Mutations in a minibinder directed at a RecT family protein

An arginine stands at one end of a helical face of the target, a RecT family protein, where charged side chains give way to leucines and a valine, with loops nearby. The binder is a helical protein of 70 residues. All structures and outcomes here are computed, by comparing predicted interfaces, and none is measured.

Target sequence: MTSDITTQNTDGESSIYQSQNSFEFAQRQAKSLCESNLVPTDYRGQKGLPNCLVALEMSKRMNLSPLTVMQNLNIIHGTPSWSAQFISSQILGCGRFTNFDYIVSGQGETLEVQCVAKRVEDQKIVKGTPVSMRMAKLEGWTRNSKYQSMPELMLRNRAATFFGRQYIPDLLLGVQTSEEVVDIQPLNVTPETDKESLNDHGM

Starting binder: SREEMFEKIIEILLEMVASDPDFSLETVLELLEEHLDNVENNPDLPPEQRELFSDIYRQFIKGLKARIAR

Predicted starting complex, target first:
């Protein structure tokens, strides 16, 4: 049953054994992950199969392992979203920013967090949307009790998410065009910097 | 080649469903359609991500329907 189909339509492709190896590798990864306790519960069983399909597609788009995607792609009522931890890792690891930092101010309902960084491309100081406890109440996020027990952590996570969606949407969507591939090709260039901008945190 | 990749992923799904007698392709299709509806109607999902995930669900729904019709 399972083996009859795998080889029928590889004749017309440019590299038959490259295609076959890639398919067998993806198949082995998917089976191993779905049979293990390493994947989050939302990816297990029949209810998790649609989530596994999304994770497999995203792993291919982003050149990440399916396990890495499953551990970081939260699926809530069928809606996928990246964890704040994953978004932060992409910001820190993409090479487009230096001096990424969280600016924390206020307290209680006025507690506010804003991400800031220096963009390597143009040395400009870039800032994410500020996120506050007042915003969290109005948006309904505070239904999660962690906003009462760990408010600063929760606001830092939201601020990182907003920064990532604003400044690295391409890395979070896993979509690359021919132009994006050329633009990503590294040049070891360090442009001159305007150093005083980052020392002013917008007080 | 995107369609070819979706076909390969669908084949993995078919093997997983076939290995468990409690699963049916129609049930997986119903879950995919429910997820698509939730994504399309989610105002909190940025438009670019809504379109990306809607497209992924639509492609899997299309491919799975073709396999069920065989």
């Amino acid at each position: 049953m399972t083996s009859d189909i795998t080889t029928q339509n590889t004749d017309g492709e440019s590299s038959i054994y490259q295609s076959q190896n890639s398919f067998e590798f993806a198949q082995r990864q998917a089976k191993s992950l779905c049979e293990s306790n390493l994947v989050p519960t939302d990816y297990r069983g029949q209810k998790g199969l649609p989530n596994c399909l999304v994770a497999l597609e995203m792993s291919k788009r982003m050149n990440l392992s399916p396990l890495t995607v499953m551990q970081n792609l939260n699926i809530i009522h069928g809606t996928p979203s990246w964890s704040a931890q994953f978004i932060s890792s992409q910001i820190l690891g993409c090479g487009r920013f230096t001096n990424f930092d969280y600016i924390v101010s206020g307290q209680g309902e006025t507690l506010e967090v804003q991400c800031v960084a220096k963009r390597v491309e143009d040395q400009k100081i870039v800032k994410g949307t500020p996120v506050s406890m007042r915003m969290a109440k109005l948006e309904g996020w505070t239904r999660n009790s962690k906003y009462q027990s760990m408010p600063e952590l929760m606001l830092r996570n939201r601020a990182a998410t907003f920064f990532g969606r604003q400044y690295i949407p391409d890395l979070l969507l896993g979509v690359q065009t021919s132009e994006e591939v050329v633009d990503i090709q590294p040049l070891n260039v360090t442009p001159e910097t305007d150093k005083e901008s980052l020392n002013d945190h917008g007080m | 080649s995107r369609e070819e990749m979706f076909e390969k992923i669908i084949e993995i799904l078919l093997e997983m469903v076939a290995s468990d007698p409690d699963f049916s392709l129609e049930t997986v299709l119903e879950l995919l359609e429910e997820h698509l509806d939730n994504v399309e109607n989610n105002p909190d999902l940025p438009p670019e991500q809504r379109e990306l995930f809607s497209d992924i669900y639509r492609q899997f729904i299309k491919g799975l329907k073709a396999r069920i019709a065989r």

Each design is made from, and compared with, the best one so far, called the incumbent.

Grafting Lys8Tyr/Leu52Val onto the starting binder loosens its predicted grip. Lys8, in the first helix, had rested on target Phe23, and Leu52, in the third, on target Met58, Arg61 and Leu173. Valine may be too short to span that patch, but the design has no reliable pose in which to check.

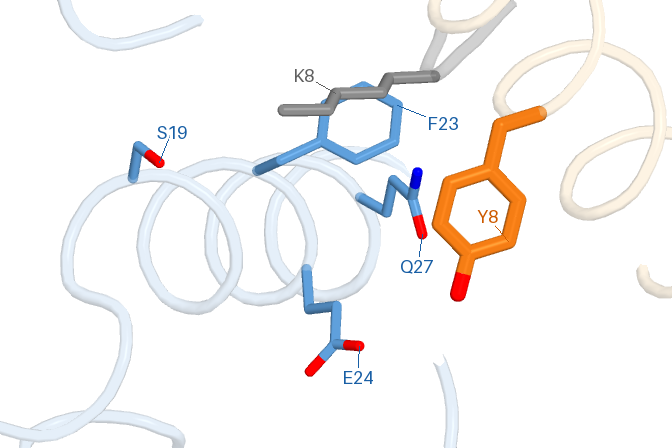
Lys8Tyr near target Phe23, Glu24 and Gln27, with the old side chain gray, the new one orange and target residues blue. Throughout, dashed lines are the polar contacts of just the one model drawn; the discussion ignores those that don't recur across predictions.

Introduce Glu15Leu/Pro46Tyr and the result is a decline in predicted binding. Glu15, in the first helix, had lain against target Lys31, while the loop residue Pro46 grazed target Arg165. Leucine gives up a charge complementary to the lysine and tyrosine adds bulk, though the placement of this design is too uncertain to implicate either.

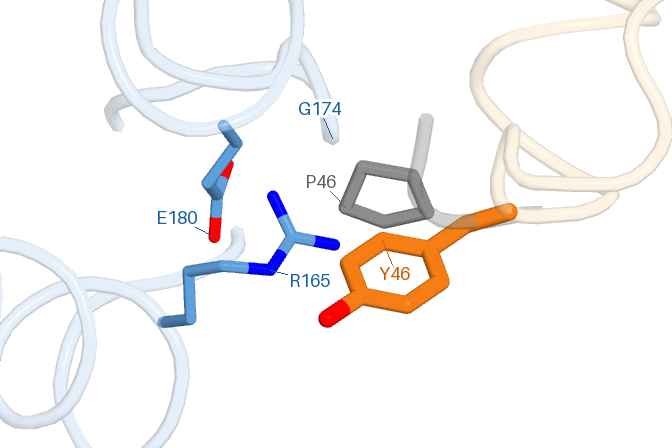
Pro46Tyr near target Arg165, Gly174 and Glu180.

With Ile9Arg/Tyr57Trp, the modelled association seems to deteriorate. Ile9, in the first helix, had touched target Leu56, and Tyr57, in the third, target Val54. A charge or a larger ring could be awkward against these hydrophobic residues, but no dependable pose emerges.

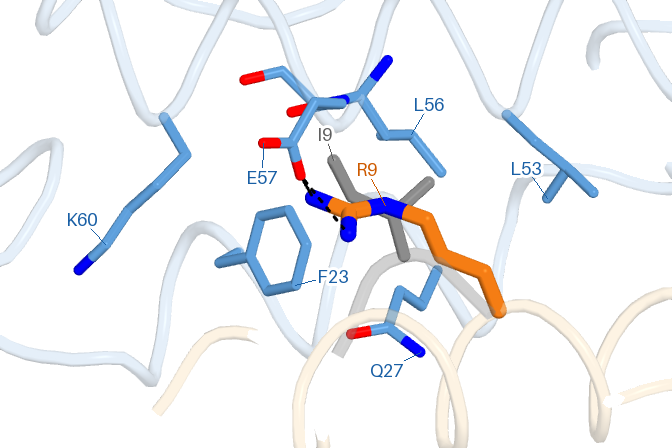
Ile9Arg near target Leu53, Leu56, Glu57 and Lys60.

Adding Met16Val/Pro46Ser greatly tightens the predicted grip. In the first helix, Met16 had reached target Cys34 and Leu49; Val16 sits against Ala30 and Cys34, where a compact hydrophobic group may fit more neatly. Ser46 makes no consistent target contact. Binder Leu31 gains target Lys47 and binder Tyr57 gains Gly78, while binder Glu15 and Phe53 leave target Lys31 and Val54. The two mutations cannot be credited separately, and both pass into the new incumbent.

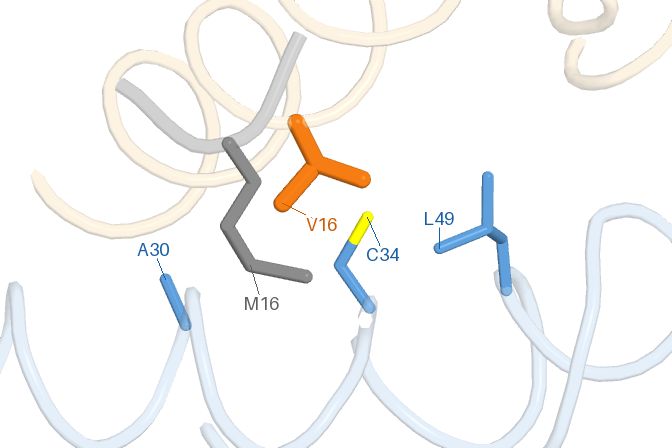
Met16Val beside target Ala30, Cys34 and Leu49.

Thr27Asn/Leu52Glu brings a steep decline in predicted binding, and the binder shifts on the target. Asn27, in the second helix, still meets target Gln46. In the incumbent, Leu52 only brushes target Arg61, Leu173 and Val175, and Glu52 retains just a faint touch on Leu173. A carboxylate may suit this partly hydrophobic patch poorly, although such light contacts hardly explain so large a loss.

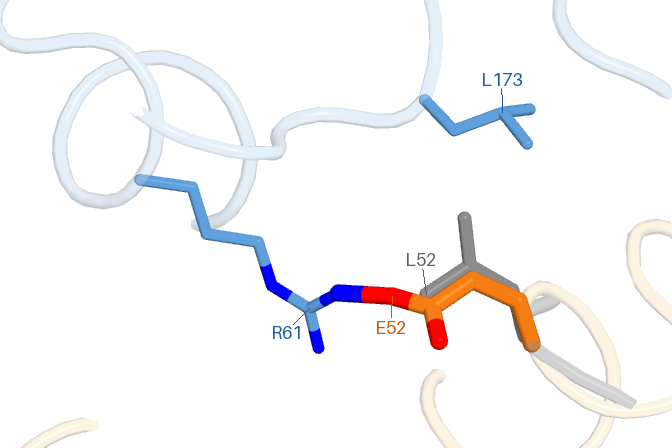
Leu52Glu near target Arg61 and Leu173, with the old binder laid onto the new pose.

With Ile9Val/Asp22Glu, the computed association appears to weaken, and the pose moves. Ile9 spans target Leu53, Leu56 and Glu57, whereas Val9, one carbon smaller, reaches only Leu56. Binder loop position 22 skims target Gln46 with either acid. The lost packing is the likelier cause, and new contacts from binder Leu52 and Ile56 to target Arg61 and Val54 apparently do not compensate.

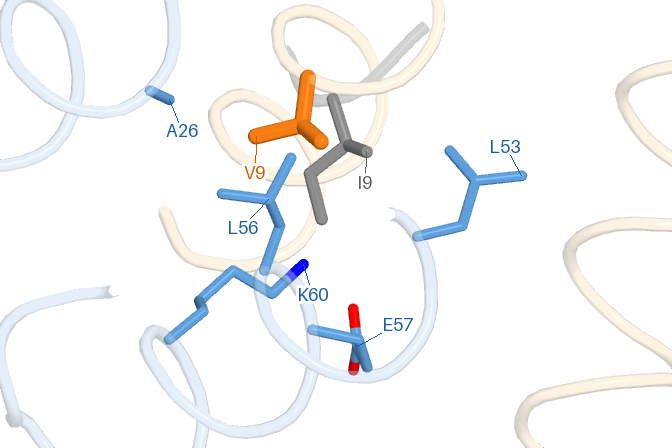
Ile9Val among target Ala26, Leu53, Leu56, Glu57 and Lys60.

Grafting Met5Thr/Phe6Tyr onto the incumbent improves its predicted grip. Both lie in the first helix, and Thr5 keeps the contact Met5 had with target Lys60. Tyr6 rests on target Glu57 as phenylalanine did, but also hydrogen bonds to Glu57 and Arg61. A hydroxyl among these charges plausibly helps, though it is not tested alone. Binder Arg2 and Glu15 also gain contact with target Arg61 and Lys31. Both mutations are carried forward.

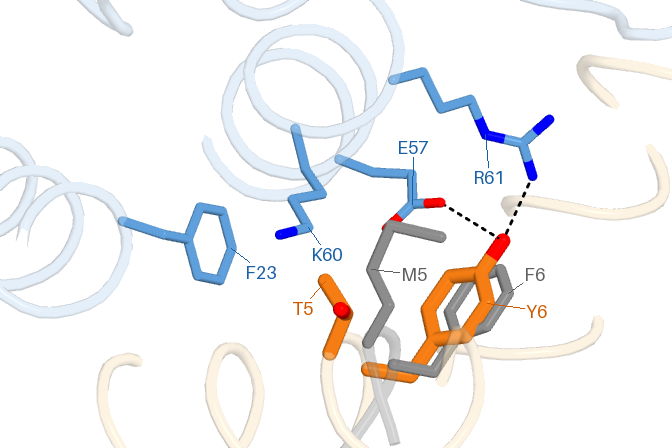
Met5Thr/Phe6Tyr near target Phe23, Glu57, Lys60 and Arg61.

Introduce Phe23Tyr/Gln49Ala and there is no real shift in predicted binding. Either ring at binder loop position 23 covers target Gly45, Gln46 and Leu49. In the third helix, Ala49 trades the glutamine's contact with target Leu173 for one with Val175, and binder Ser46 gains a hydrogen bond to the backbone of target Gly174. These changes bring no net advantage, and the incumbent stays.

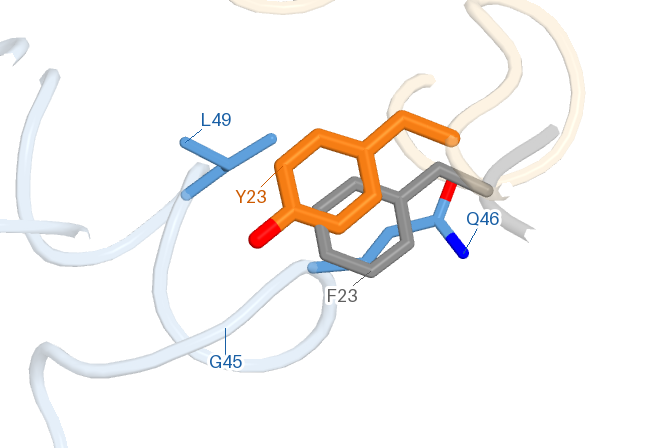
Phe23Tyr against target Gly45, Gln46 and Leu49.

With Ile9Val/Phe23Val, the modelled association seems to worsen. Val9 keeps target Leu53 and Leu56 but loses Glu57, and Val23 touches only target Gln46, giving up Gly45 and Leu49. Both mutations remove hydrophobic surface, and either could account for the decline.

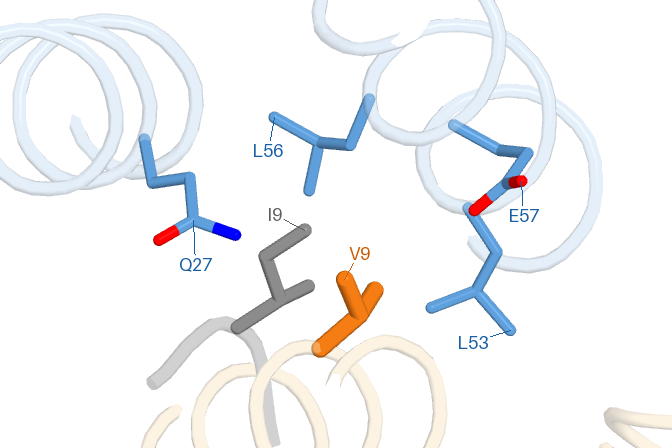
Ile9Val near target Gln27, Leu53, Leu56 and Glu57.

Placing Val28Lys/Asn38Ser in the second helix sharply loosens the predicted grip. Val28 had lain on target Leu49, and Asn38 had touched target His77 and hydrogen bonded to its backbone. Lysine would bring a charge to a hydrophobic contact, and serine may fall short of the backbone, but both ideas are tentative because the design finds no trustworthy pose.

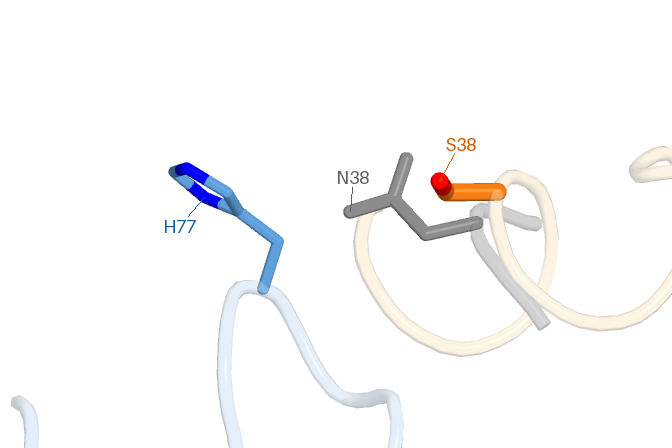
Asn38Ser beside target His77, with the variant laid onto the earlier design's pose.

Thr27Gly/Gln49Ala yields essentially no change in predicted binding. Gly27 gives up most of the threonine's contact with target Gln46. Ala49 again moves from target Leu173 to Val175, and the bond from binder Ser46 to target Gly174 reappears. Either the threonine matters little or gains and losses cancel. Neither mutation is kept.

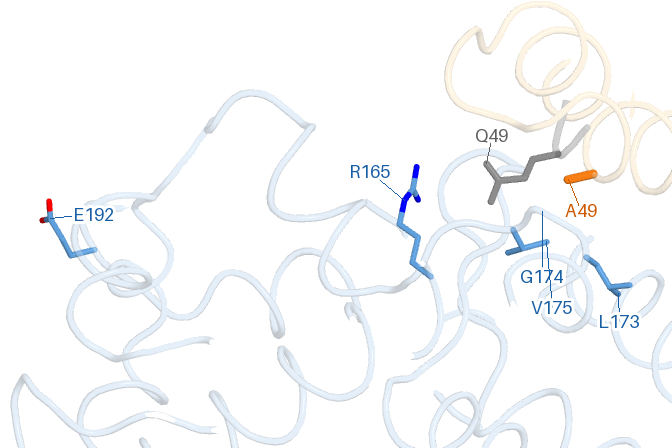
Gln49Ala near target Arg165, Leu173, Gly174 and Val175.

With Ile12Arg/Leu13Phe in the first helix, the computed association appears to decline. Ile12 had met target Gln27, whereas Arg12 lies on target Phe23. Leu13 had touched target Leu49 and Leu53, and Phe13 reaches Ala30, Cys52, Leu53 and Leu56. The binder shifts, however, and its Arg2 and Thr5 lose target Arg61 and Lys60. The larger side chains may gain local contact by displacing the helix.

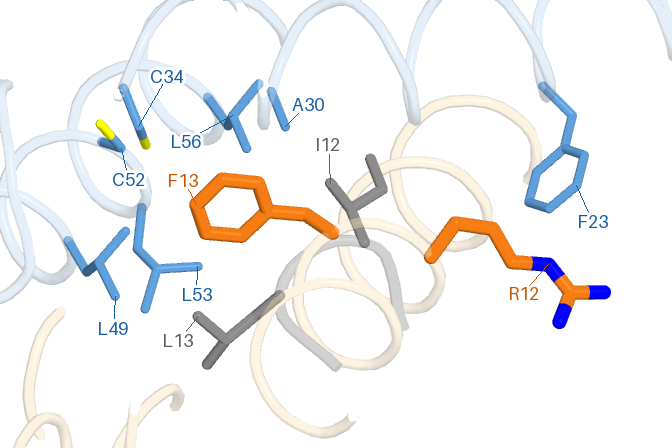
Ile12Arg/Leu13Phe near target Phe23, Ala30, Cys52, Leu53 and Leu56, with the old binder laid onto the new pose.

Grafting Ser24Gln/Phe60Trp onto the incumbent greatly weakens its predicted grip. Binder loop position 24 keeps its hydrogen bond to target Gln46, which is made through the binder's backbone. In the third helix, Phe60 touches target Leu53 and Glu57, but Trp60 touches only Leu53. Binder Arg2 and Thr5 lose target Arg61 and Lys60, and Tyr6 loses its bond to Arg61, suggesting that the larger ring unsettles the first helix.

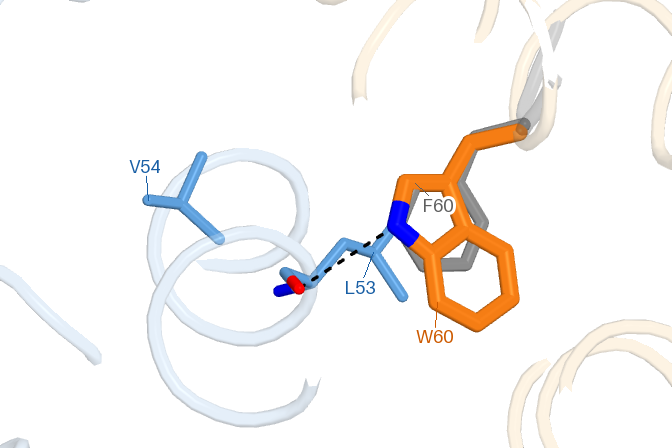
Phe60Trp beside target Leu53 and Val54, with the old binder laid onto the new pose.

Introduce Val39Gln/Glu48Phe and predicted binding stays about level. Val39, in the second helix, only skims target Gly78 and Thr79, while Gln39 hydrogen bonds to Thr79 and the backbones of His77 and Gly78. In the third helix, a glancing contact of Glu48 with target Leu173 gives way to Phe48 lying on Gly174. Binder Asn42 loses its bond to target Thr79 and Asn38 its packing on His77, so the new contacts may merely replace old ones. The incumbent is retained.

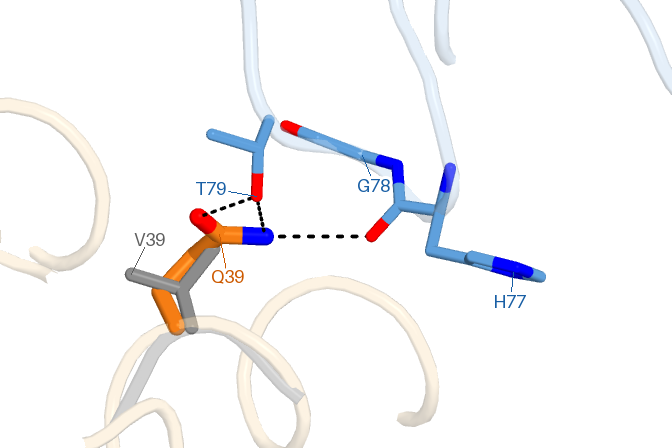
Val39Gln beside target His77, Gly78 and Thr79, with the old binder laid onto the new pose.

With Asp44Lys/Gln49Ala, the modelled association seems to improve. The loop residue Asp44 has no lasting target contact, whereas Lys44 lies on target Ile184 and hydrogen bonds through its own backbone to Gln176. Ala49 again meets target Val175, binder Ser46 bonds to the Gly174 backbone, and binder Leu45 gains target Pro80. Since Gln49Ala appears in two neutral designs, the lysine probably contributes, perhaps through its long aliphatic stem, but it may need the alanine. Both mutations are kept.

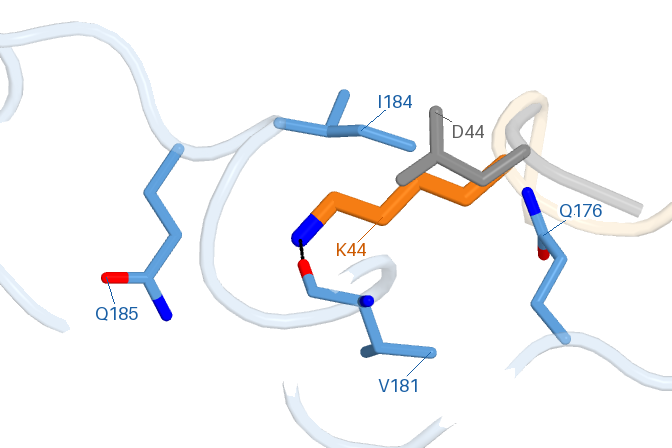
Asp44Lys near target Gln176, Val181, Ile184 and Gln185, with the old binder laid onto the new pose.

This last design, Met5Thr/Phe6Tyr/Met16Val/Asp44Lys/Pro46Ser/Gln49Ala, is the best overall. It is predicted to bind far better than the starting binder, and its interface is modelled with confidence.

Final binder: SREETYEKIIEILLEVVASDPDFSLETVLELLEEHLDNVENNPKLSPEARELFSDIYRQFIKGLKARIAR

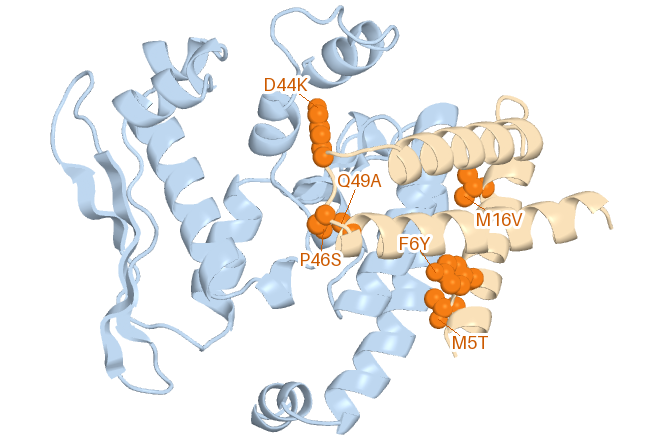
The final complex, with the target pale blue, the binder pale orange and side chains that differ from the start as orange spheres.

The predictions favor a close hydrophobic fit along target Leu49, Leu53, Val54 and Leu56, supplied by binder Ile9, Leu13, Val28, Leu32, Phe53, Tyr57 and Phe60. They favor a compact Val16 against target Ala30 and Cys34, and an aromatic ring at binder position 23. At target Glu57 and Arg61, the preferred design offers polar partners: Tyr6 hydrogen bonds to the arginine, while Arg2 and Asp55 form salt bridges with the glutamate and arginine respectively. Binder Asn38 and Asn42 bond to the target loop at His77 and to Thr79, and Lys44 with small residues at 46 and 49 engages target Gly174 to Gln176 and Ile184.

Because mutations come in pairs, the cautions are inferences. The predictions disfavor charges at binder positions 9, 28 and 52, shortening to valine at 9, 23 and 52, and bulkier side chains at 12, 13, 57 and 60. Added contacts appear most useful when they leave the existing ones in place.